The target is a bacterial glutaredoxin, possibly only one domain of the full protein.

Target sequence: MRLILYSKPGCHLCEGLQEKLEQIQNLSFELEIRDITTREDWFAAYEYEVPVLFLSNHRGEEEKEASEKPLPRPSPRASVQQLEQMLRKYLAN

Starting binder sequence, a minibinder of 89 residues: EEIEFDFEEDFEEILEELRRRRLRRRLFIFRNSRGDTLKIVIRPFDGDIEVQMFYRINGRSKFYDGYDEEIIERLLRRARLYARIIRRQ

Predicted complex (target, then binder):
């Protein structure tokens, strides 16, 4: 299972979310960081939305939008525990 | 909204507008003929707002973001100043 974070350099909201995600220890997932400034399609889609989270059920590294599920935008105040609880709900589904 | 939208509203008025209109976000973009740019995204969360601001003025670019009330007030003051600079040119 892979968690995808769309981000950009200098985005403190993005960096804060990434740091919290990296601290989660009671869930098994890979974390993929996508810098939207490196691809025009990501920039066009997420320039005004970052940070954006997706959950991917495929471990084959295939980029298929149908296999990617958008996650709710976390509160900037969310704790590591609150993020873990949110992710646990989406893993169970 | 357009350049004519005035940032003289305080934090509470911005929050009230977002709640009243049920907006997921508010986006402001200011540009002039020289390519100076100010972009501001304001989003509600948990009864507060978060702000992301990008500007490029005289070739210098900067990005700011935050959700603390003190930081937001500072960012909105900067946005008002930069919007005036961009509009005069």
């Amino acid at each position: 299972m892979r968690l995808i974070l769309y981000s950009k350099p200098g985005c403190h909201l993005c960096e804060g979310l990434q740091e919290k995600l990296e601290q989660i220890q009671n869930l098994s997932f890979e974390l993929e960081i996508r810098d939207i400034t490196t691809r025009e399609d990501w920039f066009a889609a997420y320039e005004y939305e970052v940070p954006v989270l997706f959950l991917s059920n495929h471990r084959g590294e295939e980029e298929k939008e149908a296999s990617e599920k958008p996650l709710p935008r976390p509160s900037p105040r969310a704790s590591v525990q609150q993020l873990e609880q949110m992710l646990r709900k989406y893993l169970a589904n | 909204e357009e350049i004519e939208f005035d940032f003289e509203e305080d934090f509470e008025e911005i929050l009230e507008e977002l709640r009243r209109r049920r907006l997921r976000r508010r986006l402001f973009i200011f540009r002039n003929s020289r390519g100076d740019t100010l972009k501001i995204v304001i989003r509600p969360f948990d009864g507060d707002i978060e702000v992301q601001m990008f500007y490029r003025i005289n070739g210098r670019s900067k990005f700011y973001d935050g959700y603390d009330e003190e930081i937001i007030e500072r960012l909105l003051r900067r946005a008002r100043l930069y919007a005036r600079i961009i509009r005069r040119q």

Every structure and every verdict on binding below comes from computation; none has been measured at the bench.

The first step is Y82L, in the binder's second helix. Y82 makes no steady contact with the target. The change is predicted to be tolerated: the variant ranks about level with the parent sequence, which stays as it was. L82 touches nothing on the target either. A few contacts elsewhere drop out of the model, including the binder's R25 salt bridge with target E49, but they don't add up to a clear effect.

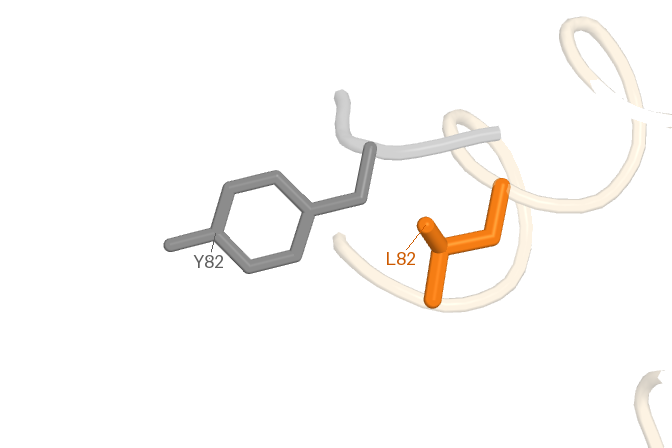
Y82L, with the old side chain in gray and the new one in orange; target residues would be blue, but none is close enough to be drawn. These views use one predicted model apiece and draw its polar contacts as dashes; only those that persist from model to model count as bonds in the text.

The next step is D46G, in a binder loop. In the parent sequence, D46 hydrogen-bonds to the target's S75. Removing that side chain leaves the ranking essentially unchanged, so D46 stays. G46 has no steady contact, while the neighboring F45 shifts, picking up target residues R73 and P74 and losing R77. The fresh packing by F45 may offset the lost hydrogen bond.

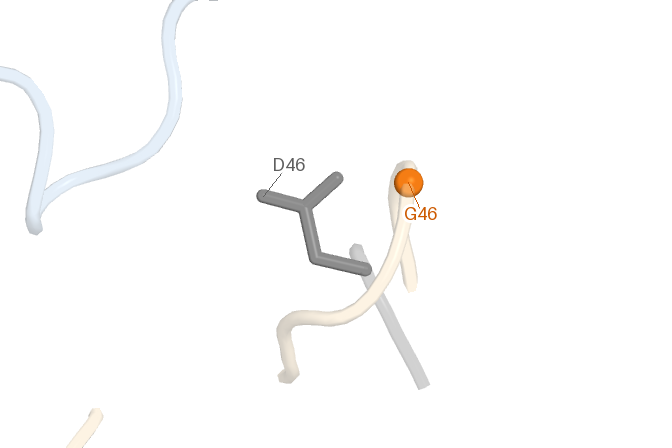
D46G, with the old binder laid onto the new pose; no target residue is close enough to be drawn.

One position along the same loop comes G47D. G47 has no steady contact with the target. The variant ranks higher, and D47 is carried forward into the parent sequence. The model shows no steady contact for D47 either, so the contacts don't explain the gain. One possibility is a general attraction between the new negative charge and the arginines in the nearby target loop, R73 and R77.

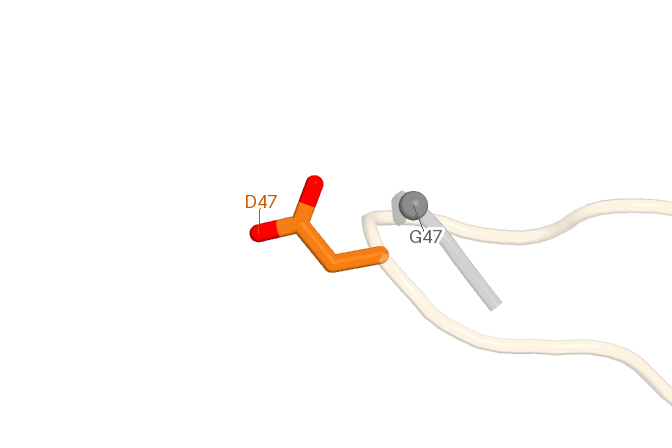
G47D in the binder loop; no target residue is close enough to be drawn.

Now two loop residues change together, R25H/D46L. R25 forms a salt bridge with the target's E49, and D46 makes only marginal contact with S75. The pair is predicted to be strongly damaging, and the parent sequence is kept. The model no longer places the binder with confidence, so there are no new contacts to read. Histidine is mostly uncharged at neutral pH and would pair poorly with E49, which may contribute, but the step can't separate it from the leucine.

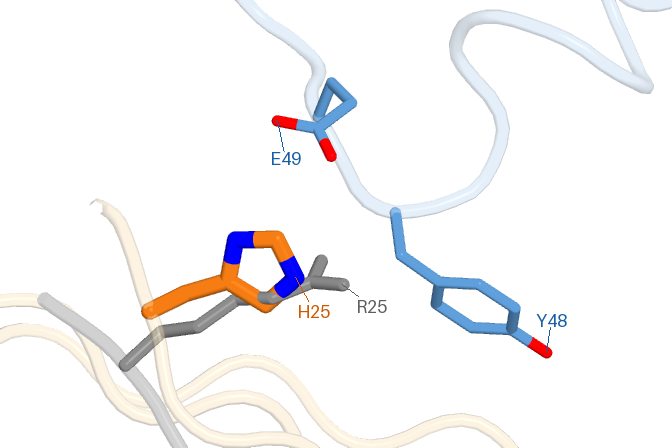
R25H near target residues Y48 and E49.

The following step, R43E/F45W, falls on the binder's third strand. R43 does several jobs: its side chain hydrogen-bonds to the backbone of target Y48, forms a salt bridge with E49, and packs against R73 despite the like charge. F45 packs on P76 and R77. The double variant does far worse in silico than the parent sequence, which stands, and again no reliable pose emerges. A glutamate at 43 would set negative against negative at E49, a likely problem, though the larger tryptophan could share the blame.

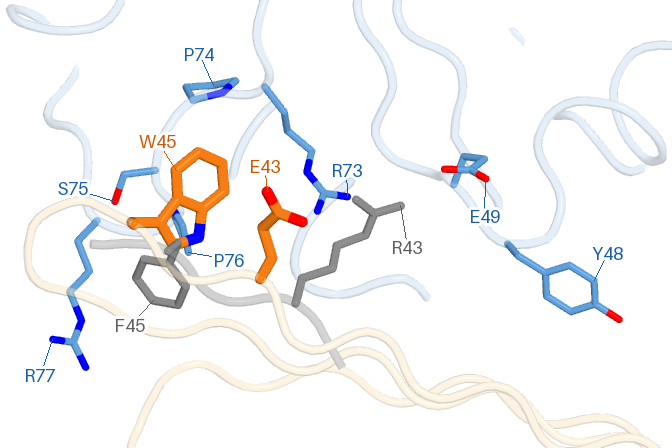
R43E/F45W, with target residues Y48, E49, R73, P74, S75, P76 and R77.

E50D is a subtle change on strand 4. E50 packs on the target's L13 and forms a salt bridge with R73. Aspartate keeps the negative charge but is one carbon shorter. The modelled interface deteriorates badly, with no dependable placement of the binder, and E50 remains. Since the charge is the same, the shorter reach is the likely culprit.

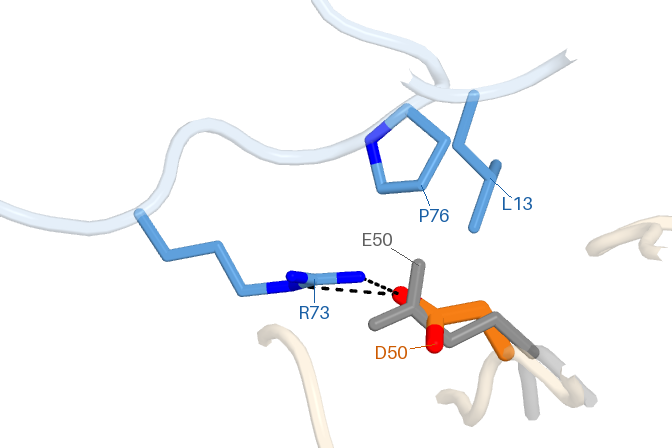
E50D beside target residues L13, R73 and P76.

The next step pairs K39N with Q52H. K39, on strand 3, forms a salt bridge with the target's E47 and both hydrogen-bonds to and packs on Y48. Q52, on strand 4, packs on L13, and its side chain hydrogen-bonds to the backbone of V50. K39N/Q52H ranks lower, and the parent sequence is unchanged. N39 still packs on Y48 and H52 on L13, but the polar contacts of both residues are gone. Asparagine has no charge to offer E47, which probably hurts, though histidine's part can't be ruled out.

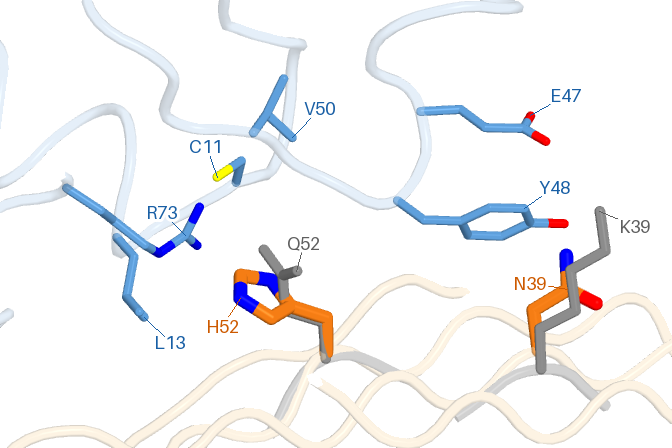
K39N/Q52H among target residues C11, L13, E47, Y48, V50 and R73.

R25 changes again, this time alongside strand 5, in R25Y/D65T. R25 still bridges to E49. D65 packs on the target's C11, H12 and L13, and its side chain hydrogen-bonds to the backbone of H12 and L13 and to H12 itself. This pair is predicted to weaken binding severely, so both original residues stay, and the predicted pose can't be trusted. Each change removes a charge from a residue with polar contacts, so either could be responsible.

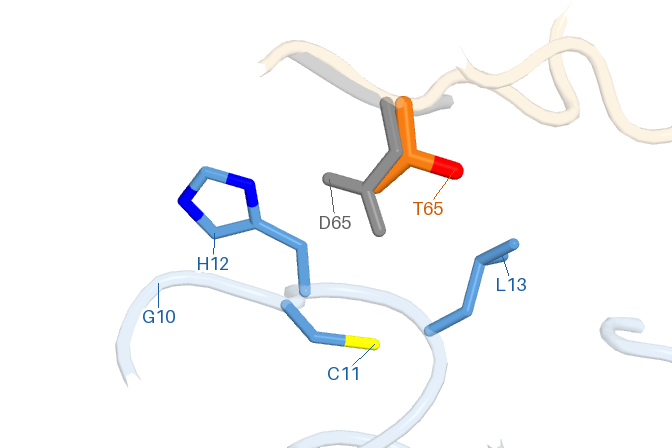
D65T laid onto the earlier design's pose, with target residues G10, C11, H12 and L13.

F63M/D68E stays on and beside strand 5. F63 packs on the target's K8, G10 and C11, while D68, in the adjoining loop, has only a fleeting contact with R77. The variant is on a par with the parent sequence, which is retained. M63 still covers K8 and C11 but leaves G10, and E68 has no steady contact. Methionine is also greasy and fairly large, which may be why it serves nearly as well here.

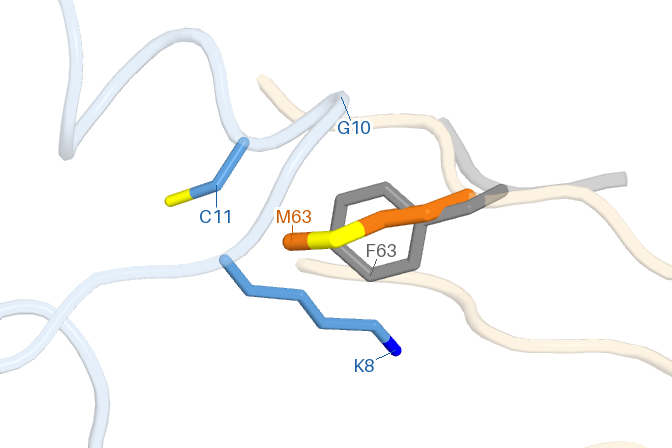
F63M near target residues K8, G10 and C11.

F63 is changed once more, now in F63Y/Y67H. F63 has the same three neighbors as before, and Y67, further along strand 5, packs on the target's L13, P76 and R77. The double variant outperforms the parent sequence in silico, so Y63 and H67 are carried forward. Y63 keeps all three contacts, as might be expected when the aromatic ring is retained. H67 keeps only P76, while the binder's F45 spreads over R73, P74 and S75. Which change brings the benefit is not isolated.

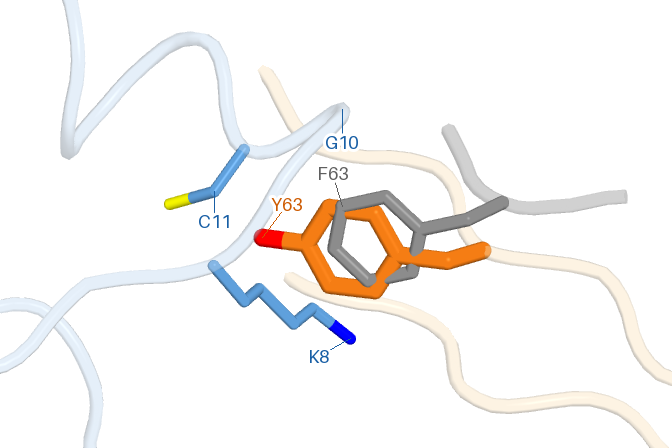
F63Y near target residues K8, G10 and C11.

In Q52M/D68G, Q52 once more packs on L13 and hydrogen-bonds through its side chain to V50's backbone. D68 now forms a salt bridge with the target's R77. Despite what it gives up, the pair is predicted to be advantageous, and M52 and G68 join the parent sequence. M52 packs on Y48 instead, and G68 touches nothing steadily. A greasy side chain against a tyrosine is a reasonable match, but the gain belongs to the pair.

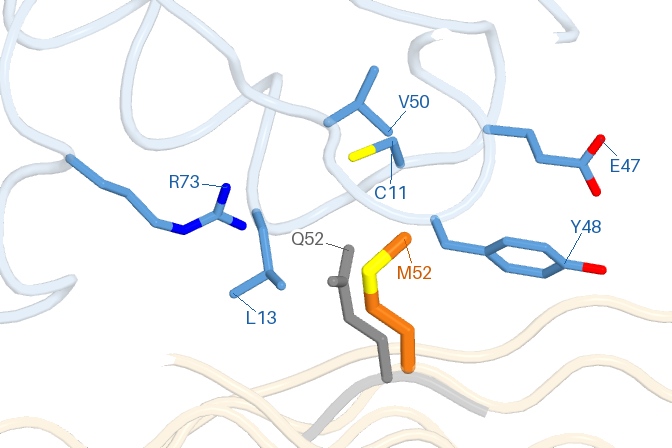
Q52M, with target residues C11, L13, E47, Y48, V50 and R73.

F54K/E69D comes next. F54, on strand 4, packs on the target's Y48; E69, in a loop, has no steady target contact. The variant underperforms in silico, and the parent sequence holds. Yet K54 still packs on Y48 and even gains a salt bridge with E47, while D69 remains out of contact. Elsewhere, K39 loses its hydrogen bond to Y48 and Y63 its packing on G10. Swapping an aromatic ring for a charged chain may cost more than the new bridge returns, but the contacts leave this open.

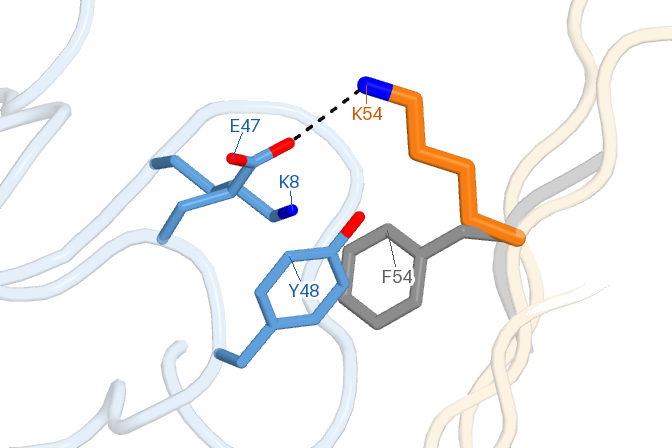
F54K near target residues K8, E47 and Y48.

E50 is revisited in E50Q/E69K. E50 now packs on the target's L13 and P76 and keeps its salt bridge with R73; E69 is still without a steady contact. The result is a steep drop in rank, the parent sequence is kept, and confidence in the pose is lost. Glutamine nearly matches glutamate in size but is neutral, so the missing charge opposite R73 is a plausible cause. The reversed charge at 69 came along with it, however, and is not ruled out.

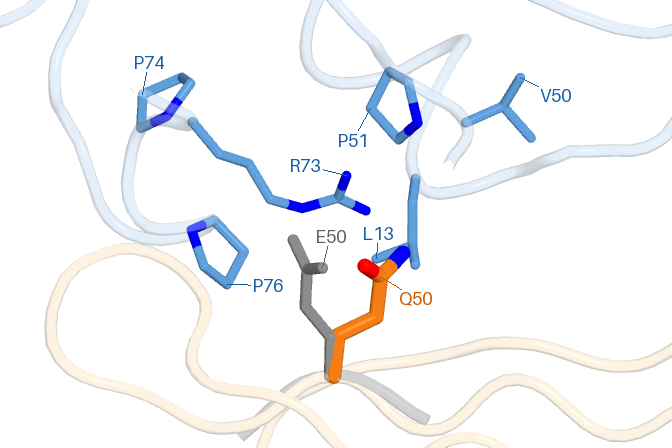
E50Q laid onto the earlier design's pose, with target residues L13, V50, P51, R73, P74 and P76.

D48E tests length at a neighboring acid on strand 4. D48 packs on the target's P76 and R77 and forms a salt bridge with R77. The variant is predicted to weaken binding, and D48 stays. E48 reproduces every one of those contacts; the only recorded loss is H67's packing on L13. The added length may fit less well, but the contacts alone don't settle it.

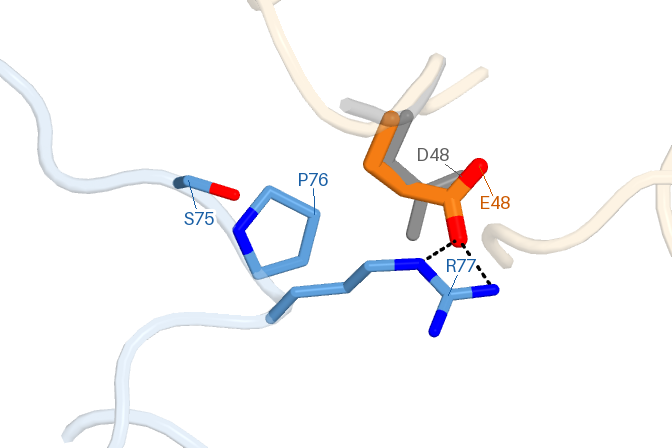
D48E beside target residues S75, P76 and R77.

D47T returns to the loop. In the current model, D47 does have contacts: it hydrogen-bonds to the target's S75, its backbone hydrogen-bonds to R77, and it packs on R77. Threonine proves heavily damaging in the prediction, so D47 is kept. T47 has only a trace of contact with R77. Threonine is neutral, and losing a negative charge beside an arginine is a likely part of the cost.

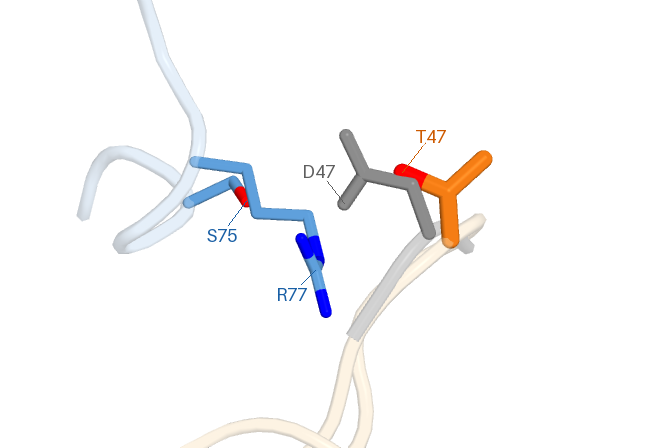
D47T near target residues S75 and R77.

F5I/R26E changes two residues away from the interface, F5 on strand 1 and R26 on strand 2, neither in steady contact with the target. The modelled interface improves, and I5 and E26 enter the parent sequence. Neither new residue reaches the target. Around them, L27 regains packing on Y48 and R43 gains a hydrogen bond to V50's backbone, while the salt bridges from R43 to E49 and from E50 to R73 disappear. This mixed exchange doesn't explain the improvement.

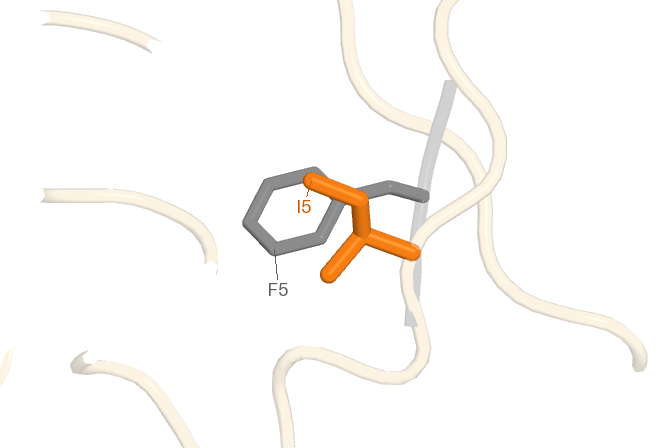
F5I, with the old binder laid onto the new pose; no target residue is close enough to be drawn.

That variant is the overall best, predicted to rank far above the starting design. It carries F5I, R26E, G47D, Q52M, F63Y, Y67H and D68G.

Final binder sequence: EEIEIDFEEDFEEILEELRRRRLRRELFIFRNSRGDTLKIVIRPFDDDIEVMMFYRINGRSKYYDGHGEEIIERLLRRARLYARIIRRQ

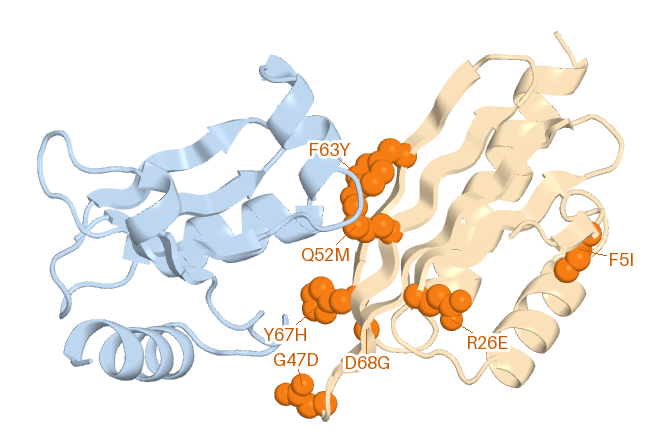
The whole final complex, with the target in pale blue, the binder in pale orange, and the side chains that differ from the start shown as orange spheres.

Taken together, the predictions favor a binder that matches this target's charges around a greasy center. Target Y48 wants packing: L27, V41, F54 and M52 are suited to it, though L27 and V41 were never varied. Near E47 and E49, positive side chains at 25, 39 and 43 look right. Every replacement there ranked lower, but always with a partner change, so the evidence is suggestive.

The loop from R73 to R77 favors the reverse, with F45 over its prolines and acids at 47, 48 and 50. Position 47 prefers aspartate to glycine or threonine, and 48 prefers aspartate to glutamate. Position 50 wants glutamate: shortening it fails alone, and neutralizing it fails in company, even though its salt bridge is absent from the final model. An acid isn't needed everywhere, since 46 tolerates glycine in the starting design and 68 accepts glycine within a favorable pair.

Around K8 to L13, position 63 suits a large, greasy or aromatic side chain, and D65 supplies hydrogen bonds that threonine may not replace. What to avoid, then, is negative charge facing E47 or E49, loss of the acids facing R73 and R77, and the assumption that a similar residue, or one more salt bridge, must help.